A nanobody against bacterial ribosomal protein uL18

A glutamine on one helix of uL18, a protein of the bacterial large ribosomal subunit, lies in the middle of the site considered here. Its amide can both give and accept hydrogen bonds, and it is surrounded by isoleucines and lysines, whose side chains offer nonpolar surface as well as positive charge.

Target sequence: MKNKKLLKKELRKKRIRSKIQGSDKKPRLSVYRSSKHIYAQVINDSKSETLVSVNDREVKDEKKRSKMEIALESGKIIAQKAIKQKIHEVVFDRNGNKYHGRVKALAEGAREGGLKF

Starting nanobody: QVQLQESGGGLVQAGGSLRLSCATSTHLSSIQQMAWFRQAPGKEREFVAVLYILIGDTDYANSVKNRFTISRDNAKNTVYLQMNSLKPEDTAVYYCAAASRASGDYGPSDFDNWGQGTQVTVSS

The two are predicted to dock like this:
């Protein structure tokens, strides 16, 4: 229990030291990846507020799609949600993941959907 | 490029209903936004309704809220505008439009492809 709280503090400090912070005018598009799933949020860091989010389960999968294809579509979905709320520009935060694979695919989908970053 | 063809326009009495159709040359899933605009004589083209294809959300001009409904049929690659409680002020040429990128600003310049238009005339 103590180690979990300490780890959360260290991850928060690491993000702050990396200078990836969003604002009212340019929120942060943060990507979370596990072995099976990918998630993203658009966050206003100055208000500690999630503006929109996407879970890869929101991708309508009527045929088998690869994890890469699901990530791409998730990017397009969060872009449409953000743009409907008048959010056109973001700062991309890969949360320590390499800019590659599913993380890259989500980012490319978000750009295709109209987000600038 | 996506080709769009409207149909379903015509003459209708005030208080009546009409459904416009917009057939697309491609699967709707390849389009980000579909919209209806209208243009009355001597006026600028104005936004009526939009459908965000991937998330299914819609938005409407205030003048048509609760009277008009935008919808789709994916099997037919067709978008519809159901117009109820029609008023003479709704008389216009109605245009279907498609965008390859989403925009929260529903101006004509935000849409890449346009149909030829269909006339709707509402008599008193």
């Amino acid at each position: 229990m103590k180690n979990k709280k300490l780890l959360k503090k260290e991850l928060r400090k690491k993000r702050i030291r990396s200078k990836i912070q969003g604002s009212d005018k340019k929120p942060r598009l943060s990507v979370y990846r596990s072995s099976k799933h990918i998630y993203a949020q658009v966050i206003n860091d100055s208000k500690s507020e999630t503006l929109v989010s996407v879970n890869d389960r929101e991708v309508k999968d009527e045929k088998k799609r690869s994890k890469m294809e699901i990530a791409l579509e998730s990017g397009k979905i969060i872009a449409q949600k953000a743009i409907k709320q008048k959010i056109h520009e973001v700062v991309f935060d890969r949360n320590g993941n390499k800019y590659h694979g599913r993380v890259k695919a989500l980012a490319e989908g978000a750009r295709e959907g109209g987000l600038k970053f | 490029q996506v080709q769009l063809q409207e149909s379903g326009g015509g003459l209708v009495q005030a208080g009546g209903s009409l459904r416009l159709s917009c057939a697309t040359s491609t699967h709707l899933s390849s389009i980000q936004q579909m919209a209806w605009f209208r243009q009355a004589p001597g006026k600028e083209r104005e936004f009526v309704a939009v459908l965000y294809i991937l998330i299914g959300d819609t938005d409407y001009a205030n003048s048509v809220k609760n009277r008009f409904t935008i919808s789709r049929d994916n099997a037919k690659n067709t978008v519809y505008l159901q117009m109820n409680s029609l008023k003479p002020e709704d008389t216009a040429v109605y245009y279907c439009a498609a965008a390859s990128r989403a925009s929260g600003d529903y101006g004509p310049s935000d849409f890449d492809n346009w149909g030829q238009g269909t006339q709707v005339t509402v008599s008193s």

Residues are numbered sequentially along each chain, without an antibody numbering scheme. All structures here are computed, and every gain, loss or lack of change is an estimate rather than a measurement.

The glutamine is the target's Q80. In the starting model, the binder's Q32 in CDR1 hydrogen-bonds to it, while Y52, L54 and I55 in CDR2 lie along its helix and D57 forms a salt bridge with the target's K84. CDR3 reaches the target's I83 and the loop residues K86, G113 and G114. Each step mutates the binder and compares the result with the working design, the best one so far.

The first step combines L54N and I55H, and the modelled interaction gets much weaker. In the working design these CDR2 residues together cover the target's E73, K76, I77, Q80 and K81, and both backbones hydrogen-bond to Q80. The variant has no reliable binding pose. Polar side chains probably suit I77 and the lysine stems less well, though the two mutations cannot be judged separately.

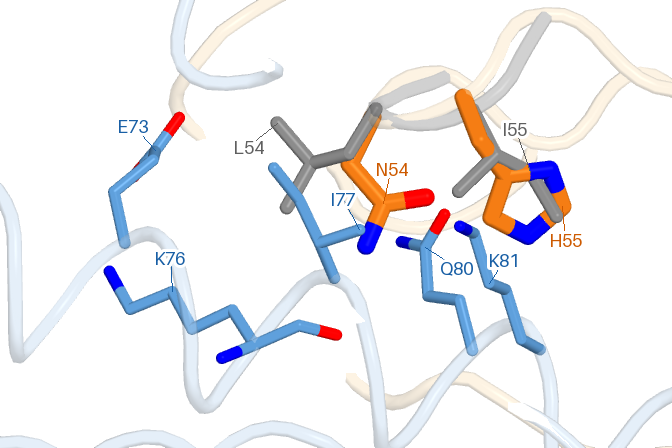
L54N and I55H overlaid on the earlier pose beside target E73, K76, I77, Q80 and K81, with old side chains gray, new ones orange and target residues blue. Dashes in these pictures mark polar contacts in a single prediction; some don't hold up in repeat predictions, and the text doesn't count them.

Q32E together with A102S is expected to reduce affinity sharply. Q32 hydrogen-bonds to the target's Q80 through both side chain and backbone. A102, in CDR3, rests on the target's I83 and makes a backbone-to-backbone hydrogen bond with G113. Glutamate lacks glutamine's side-chain donor and serine puts a hydroxyl in a nonpolar contact, so either could explain why the model no longer settles on a pose.

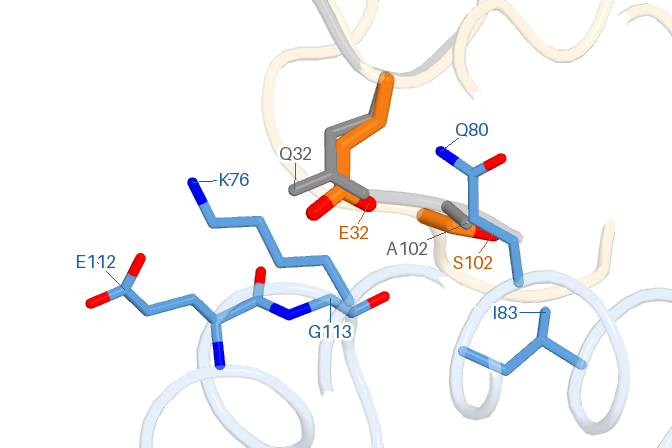
Q32E and A102S overlaid on the earlier pose, with target K76, Q80, I83, E112 and G113.

Y52L, in CDR2, ranks far lower. The tyrosine lies against the target's Q80 and K84, and with leucine the complex cannot be placed with confidence. Leucine is hydrophobic but has neither the flat ring nor the hydroxyl, which suggests that nonpolar character alone is not enough here.

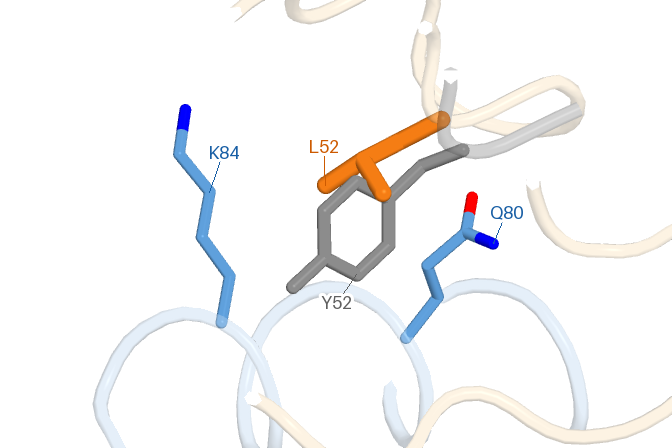
Y52L with target Q80 and K84.

With Y52F and A102S, computed binding goes down steeply. Phenylalanine retains the ring that covered the target's Q80 and K84 and drops only the hydroxyl, yet the binding mode becomes uncertain. Because the serine also alters the contact with the target's I83, this does not establish that the tyrosine hydroxyl is needed.

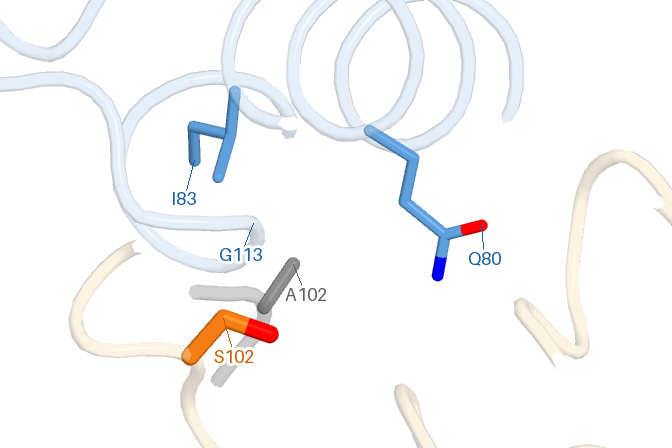
A102S overlaid on the earlier pose, with target Q80, I83 and G113.

Pairing D57N with A102G makes the modelled interaction far weaker. Asparagine removes the charge that CDR2 pairs with the target's K84. Glycine removes the methyl group facing I83 and may loosen the CDR3 backbone that bonds to G113. No dependable pose emerges, and the loss cannot be assigned to either mutation.

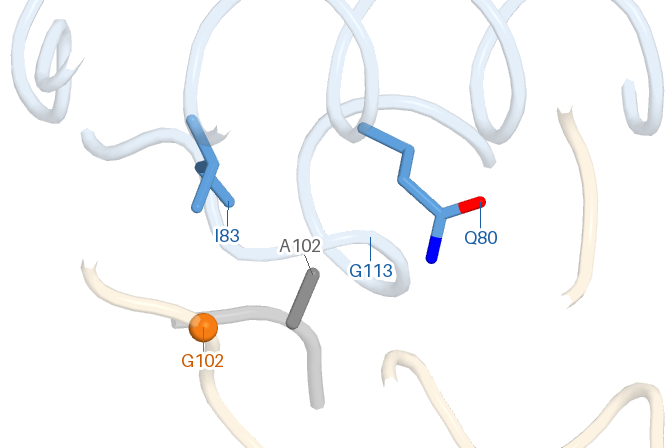
A102G with target Q80, I83 and G113.

A102S alone ranks lower. It again leaves the pose unresolved, so this mutation is unfavorable in its own right, although the drop is smaller than in either pair containing it. A plausible reading is that the target's I83 is best met by a plain methyl group, since a hydroxyl must shed water to sit there. The starting nanobody is still the working design.

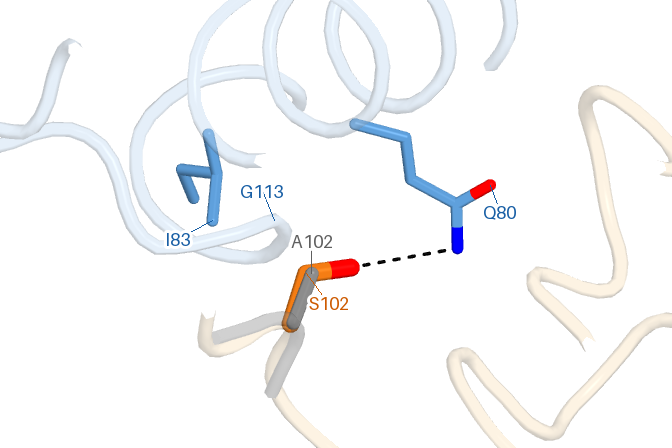
A102S with target Q80, I83 and G113.

G104A, further along CDR3, is expected to enhance affinity. Glycine contributes only a backbone hydrogen bond to the target's K86. Alanine keeps that bond and brings its methyl against I83 and K86, apparently filling a small gap, and it may also stiffen the loop. This variant becomes the working design. In its model D57 still touches the target's K84, but without the salt bridge.

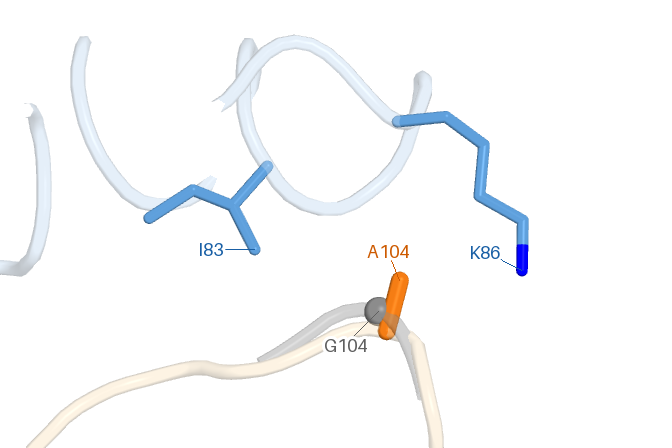
G104A with target I83 and K86.

The next step joins Y52F and D57N, and computed binding falls a long way. Both original residues lean on the target's K84, and Y52 also contacts Q80. The mutations largely preserve shape while removing a hydroxyl and a negative charge, yet no convincing pose remains. Polar chemistry near K84 may therefore matter, but neither mutation is tested alone.

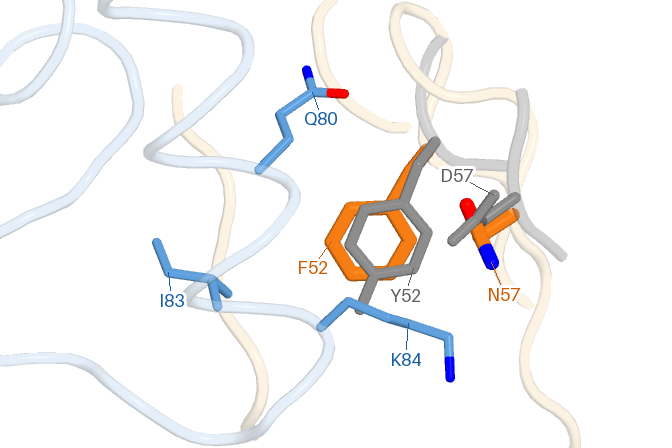
Y52F and D57N with target Q80, I83 and K84.

A104K ranks much lower. The alanine fits against the target's I83 and K86, whereas the lysine variant yields no trustworthy arrangement of the two proteins. A long side chain is probably too large for this space, and its positive charge would come close to that of K86.

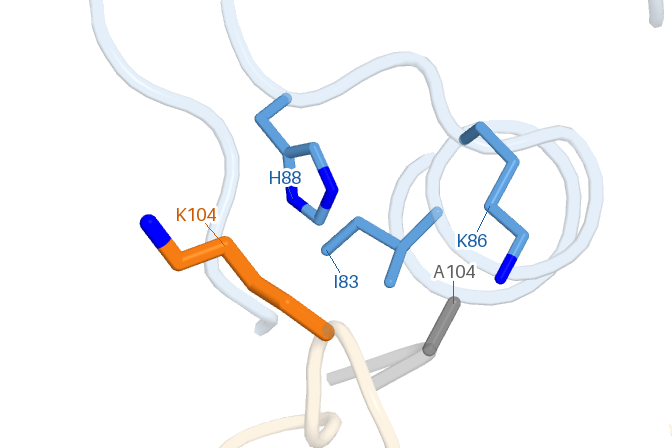
A104K overlaid on the earlier pose, with target I83, K86 and H88.

With A104S, the modelled interaction gets stronger. Serine preserves the packing against the target's I83 and K86 and the backbone bond to K86, and its hydroxyl adds hydrogen bonds to H88 and to the backbone of I83. The comparison with the binder's position 102 is instructive: the same alanine-to-serine mutation appears to pay here because the hydroxyl finds partners. S104 is carried into the working design.

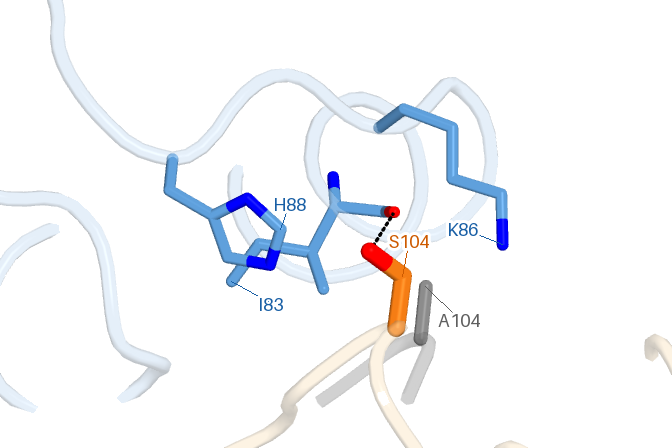
A104S with target I83, K86 and H88.

S103V leaves computed binding essentially unchanged. This CDR3 serine only grazes the target's I83 and H88, and valine just brushes I83. Elsewhere, the binder's D57 and D105 form salt bridges with the target's K84 and K86, and A102 touches Q80, all without a net benefit. Position 103 seems peripheral, and the working design keeps its serine.

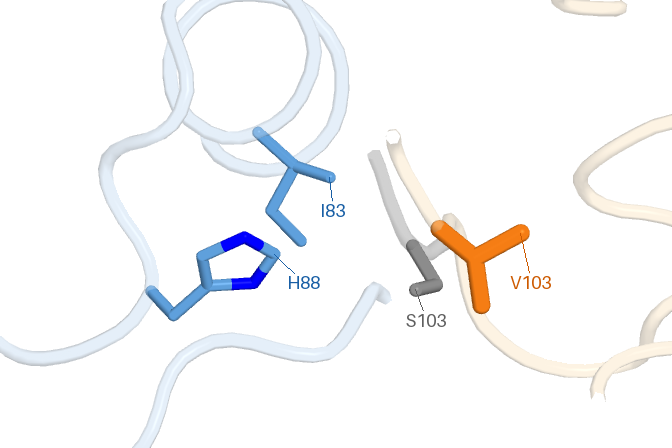
S103V with target I83 and H88.

Q32L is expected to reduce affinity substantially. Leucine keeps the CDR1 backbone bond to the target's Q80 and gains contact with G113, and the binder's D57 regains its salt bridge to K84. However, the side-chain hydrogen bond to Q80 disappears. That bond is the likely reason to keep glutamine, a reading consistent with the earlier pair containing Q32E.

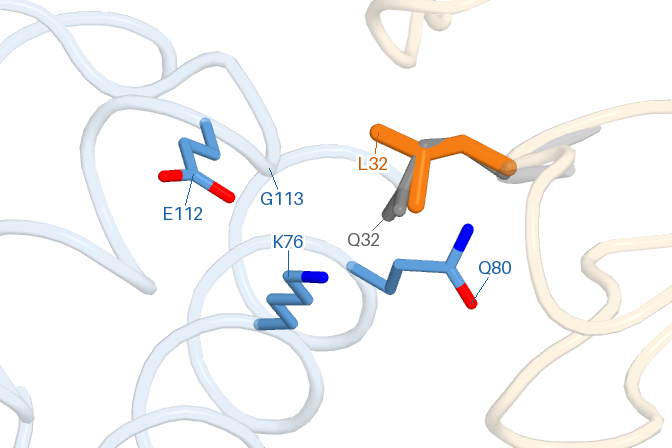
Q32L with target K76, Q80, E112 and G113.

When CDR2 carries D59Y, computed binding goes down. The aspartate sits at the fringe of the target's K84, and tyrosine makes no lasting contact with the target, although D57 again forms its salt bridge. These contacts explain little. Losing a negative charge near a lysine-rich surface is one possible cause, and the aspartate stays.

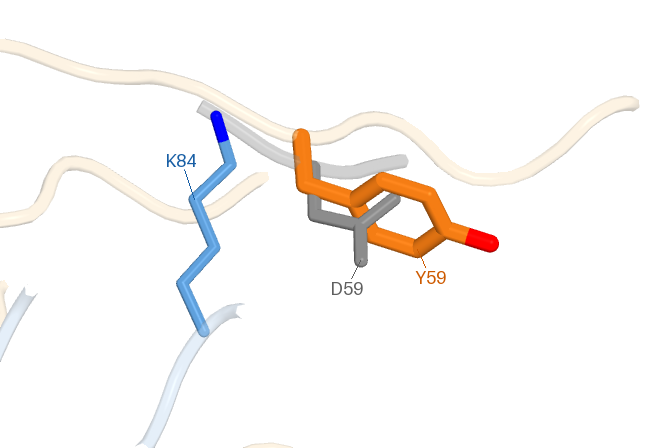
D59Y with target K84.

S29R and Q33L, both in CDR1, together rank higher. Neither original residue contacts the target consistently, and L33 does not either. R29 comes near the target's R65, a like-charge approach that would ordinarily be unfavorable, while the binder's A102 gains contact with Q80. The contacts give no clear reason for the gain, and neither mutation can take the credit alone. Both enter the working design.

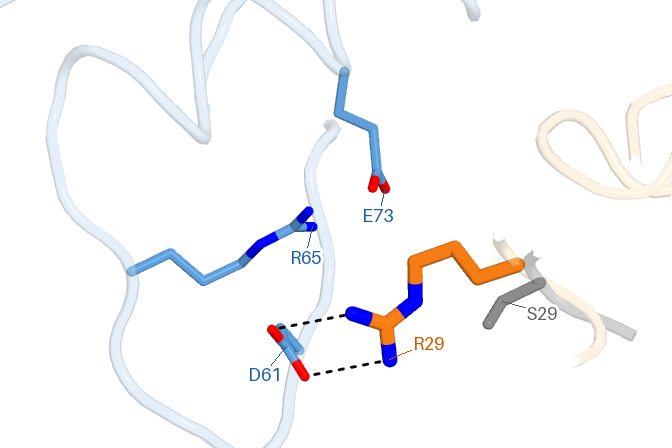
S29R with target D61, R65 and E73.

R101L, in CDR3, weakens the modelled interaction. Arginine rests against the target's G114. Leucine keeps that contact and adds E112, and the binder's R29 now touches the target's K60, so lost packing is not the explanation. Arginine's charge may suit the neighborhood of the acidic E112, although no salt bridge is seen. R101 is retained.

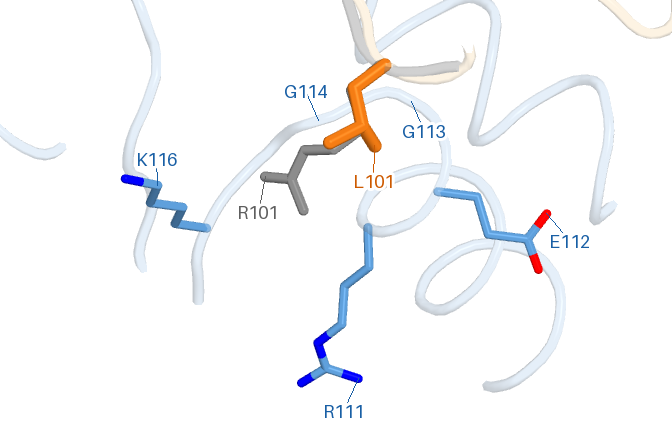
R101L with target R111, E112, G113, G114 and K116.

L54E is expected to reduce affinity greatly. Glutamate still lies against the target's K76, I77 and Q80 and keeps the backbone bond to Q80, but it places a negative charge near E73, which leucine simply packed against. The binder's A102 also loses its contact with Q80. Repulsion and a poorer match to I77 probably outweigh any attraction to K76, and a preference for a nonpolar residue would also fit the pair containing L54N.

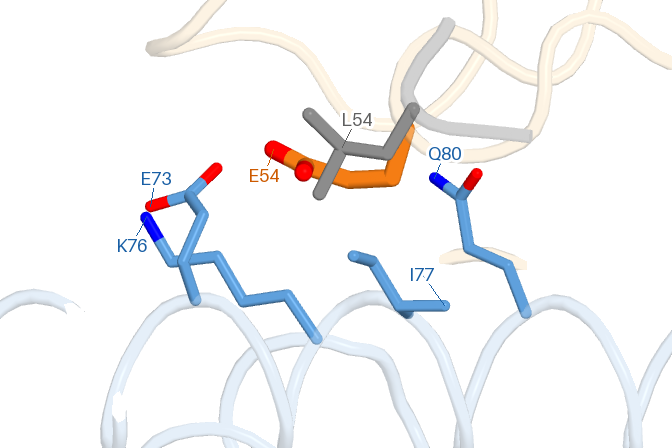
L54E with target E73, K76, I77 and Q80.

The best design overall carries S29R, Q33L and G104S. It ranks far higher than the starting nanobody, and its interface is predicted with confidence.

Final nanobody: QVQLQESGGGLVQAGGSLRLSCATSTHLRSIQLMAWFRQAPGKEREFVAVLYILIGDTDYANSVKNRFTISRDNAKNTVYLQMNSLKPEDTAVYYCAAASRASSDYGPSDFDNWGQGTQVTVSS

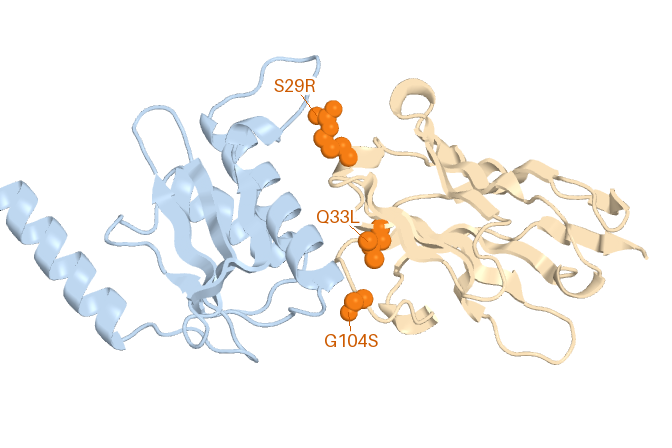
The whole final complex, with the target pale blue, the binder pale orange and the side chains that differ from the start shown as orange spheres.

For this target, the predictions favor a binder that surrounds Q80 with hydrogen bonds and close packing. In the nanobody, that means glutamine at 32, tyrosine at 52, and the nonpolar L54 and I55 lying over the target's I77, with their backbones bonded to Q80. The aspartates at 57 and 59 are worth keeping near the target's K84, though the evidence for D57, like that for I55, comes only from paired mutations.

In CDR3, the predictions favor arginine at 101, alanine at 102 against the target's I83, and a small residue at 104, with serine the best of those tried, apparently because it can bond to the target's H88. Position 103 accepts serine or valine, and R29 and L33 are supported only as a pair. The changes to avoid are a negative charge at 54 beside the target's E73, a long cationic side chain at 104 beside its K86, a hydroxyl at 102, and leucine in place of the binder's Q32, Y52 or R101.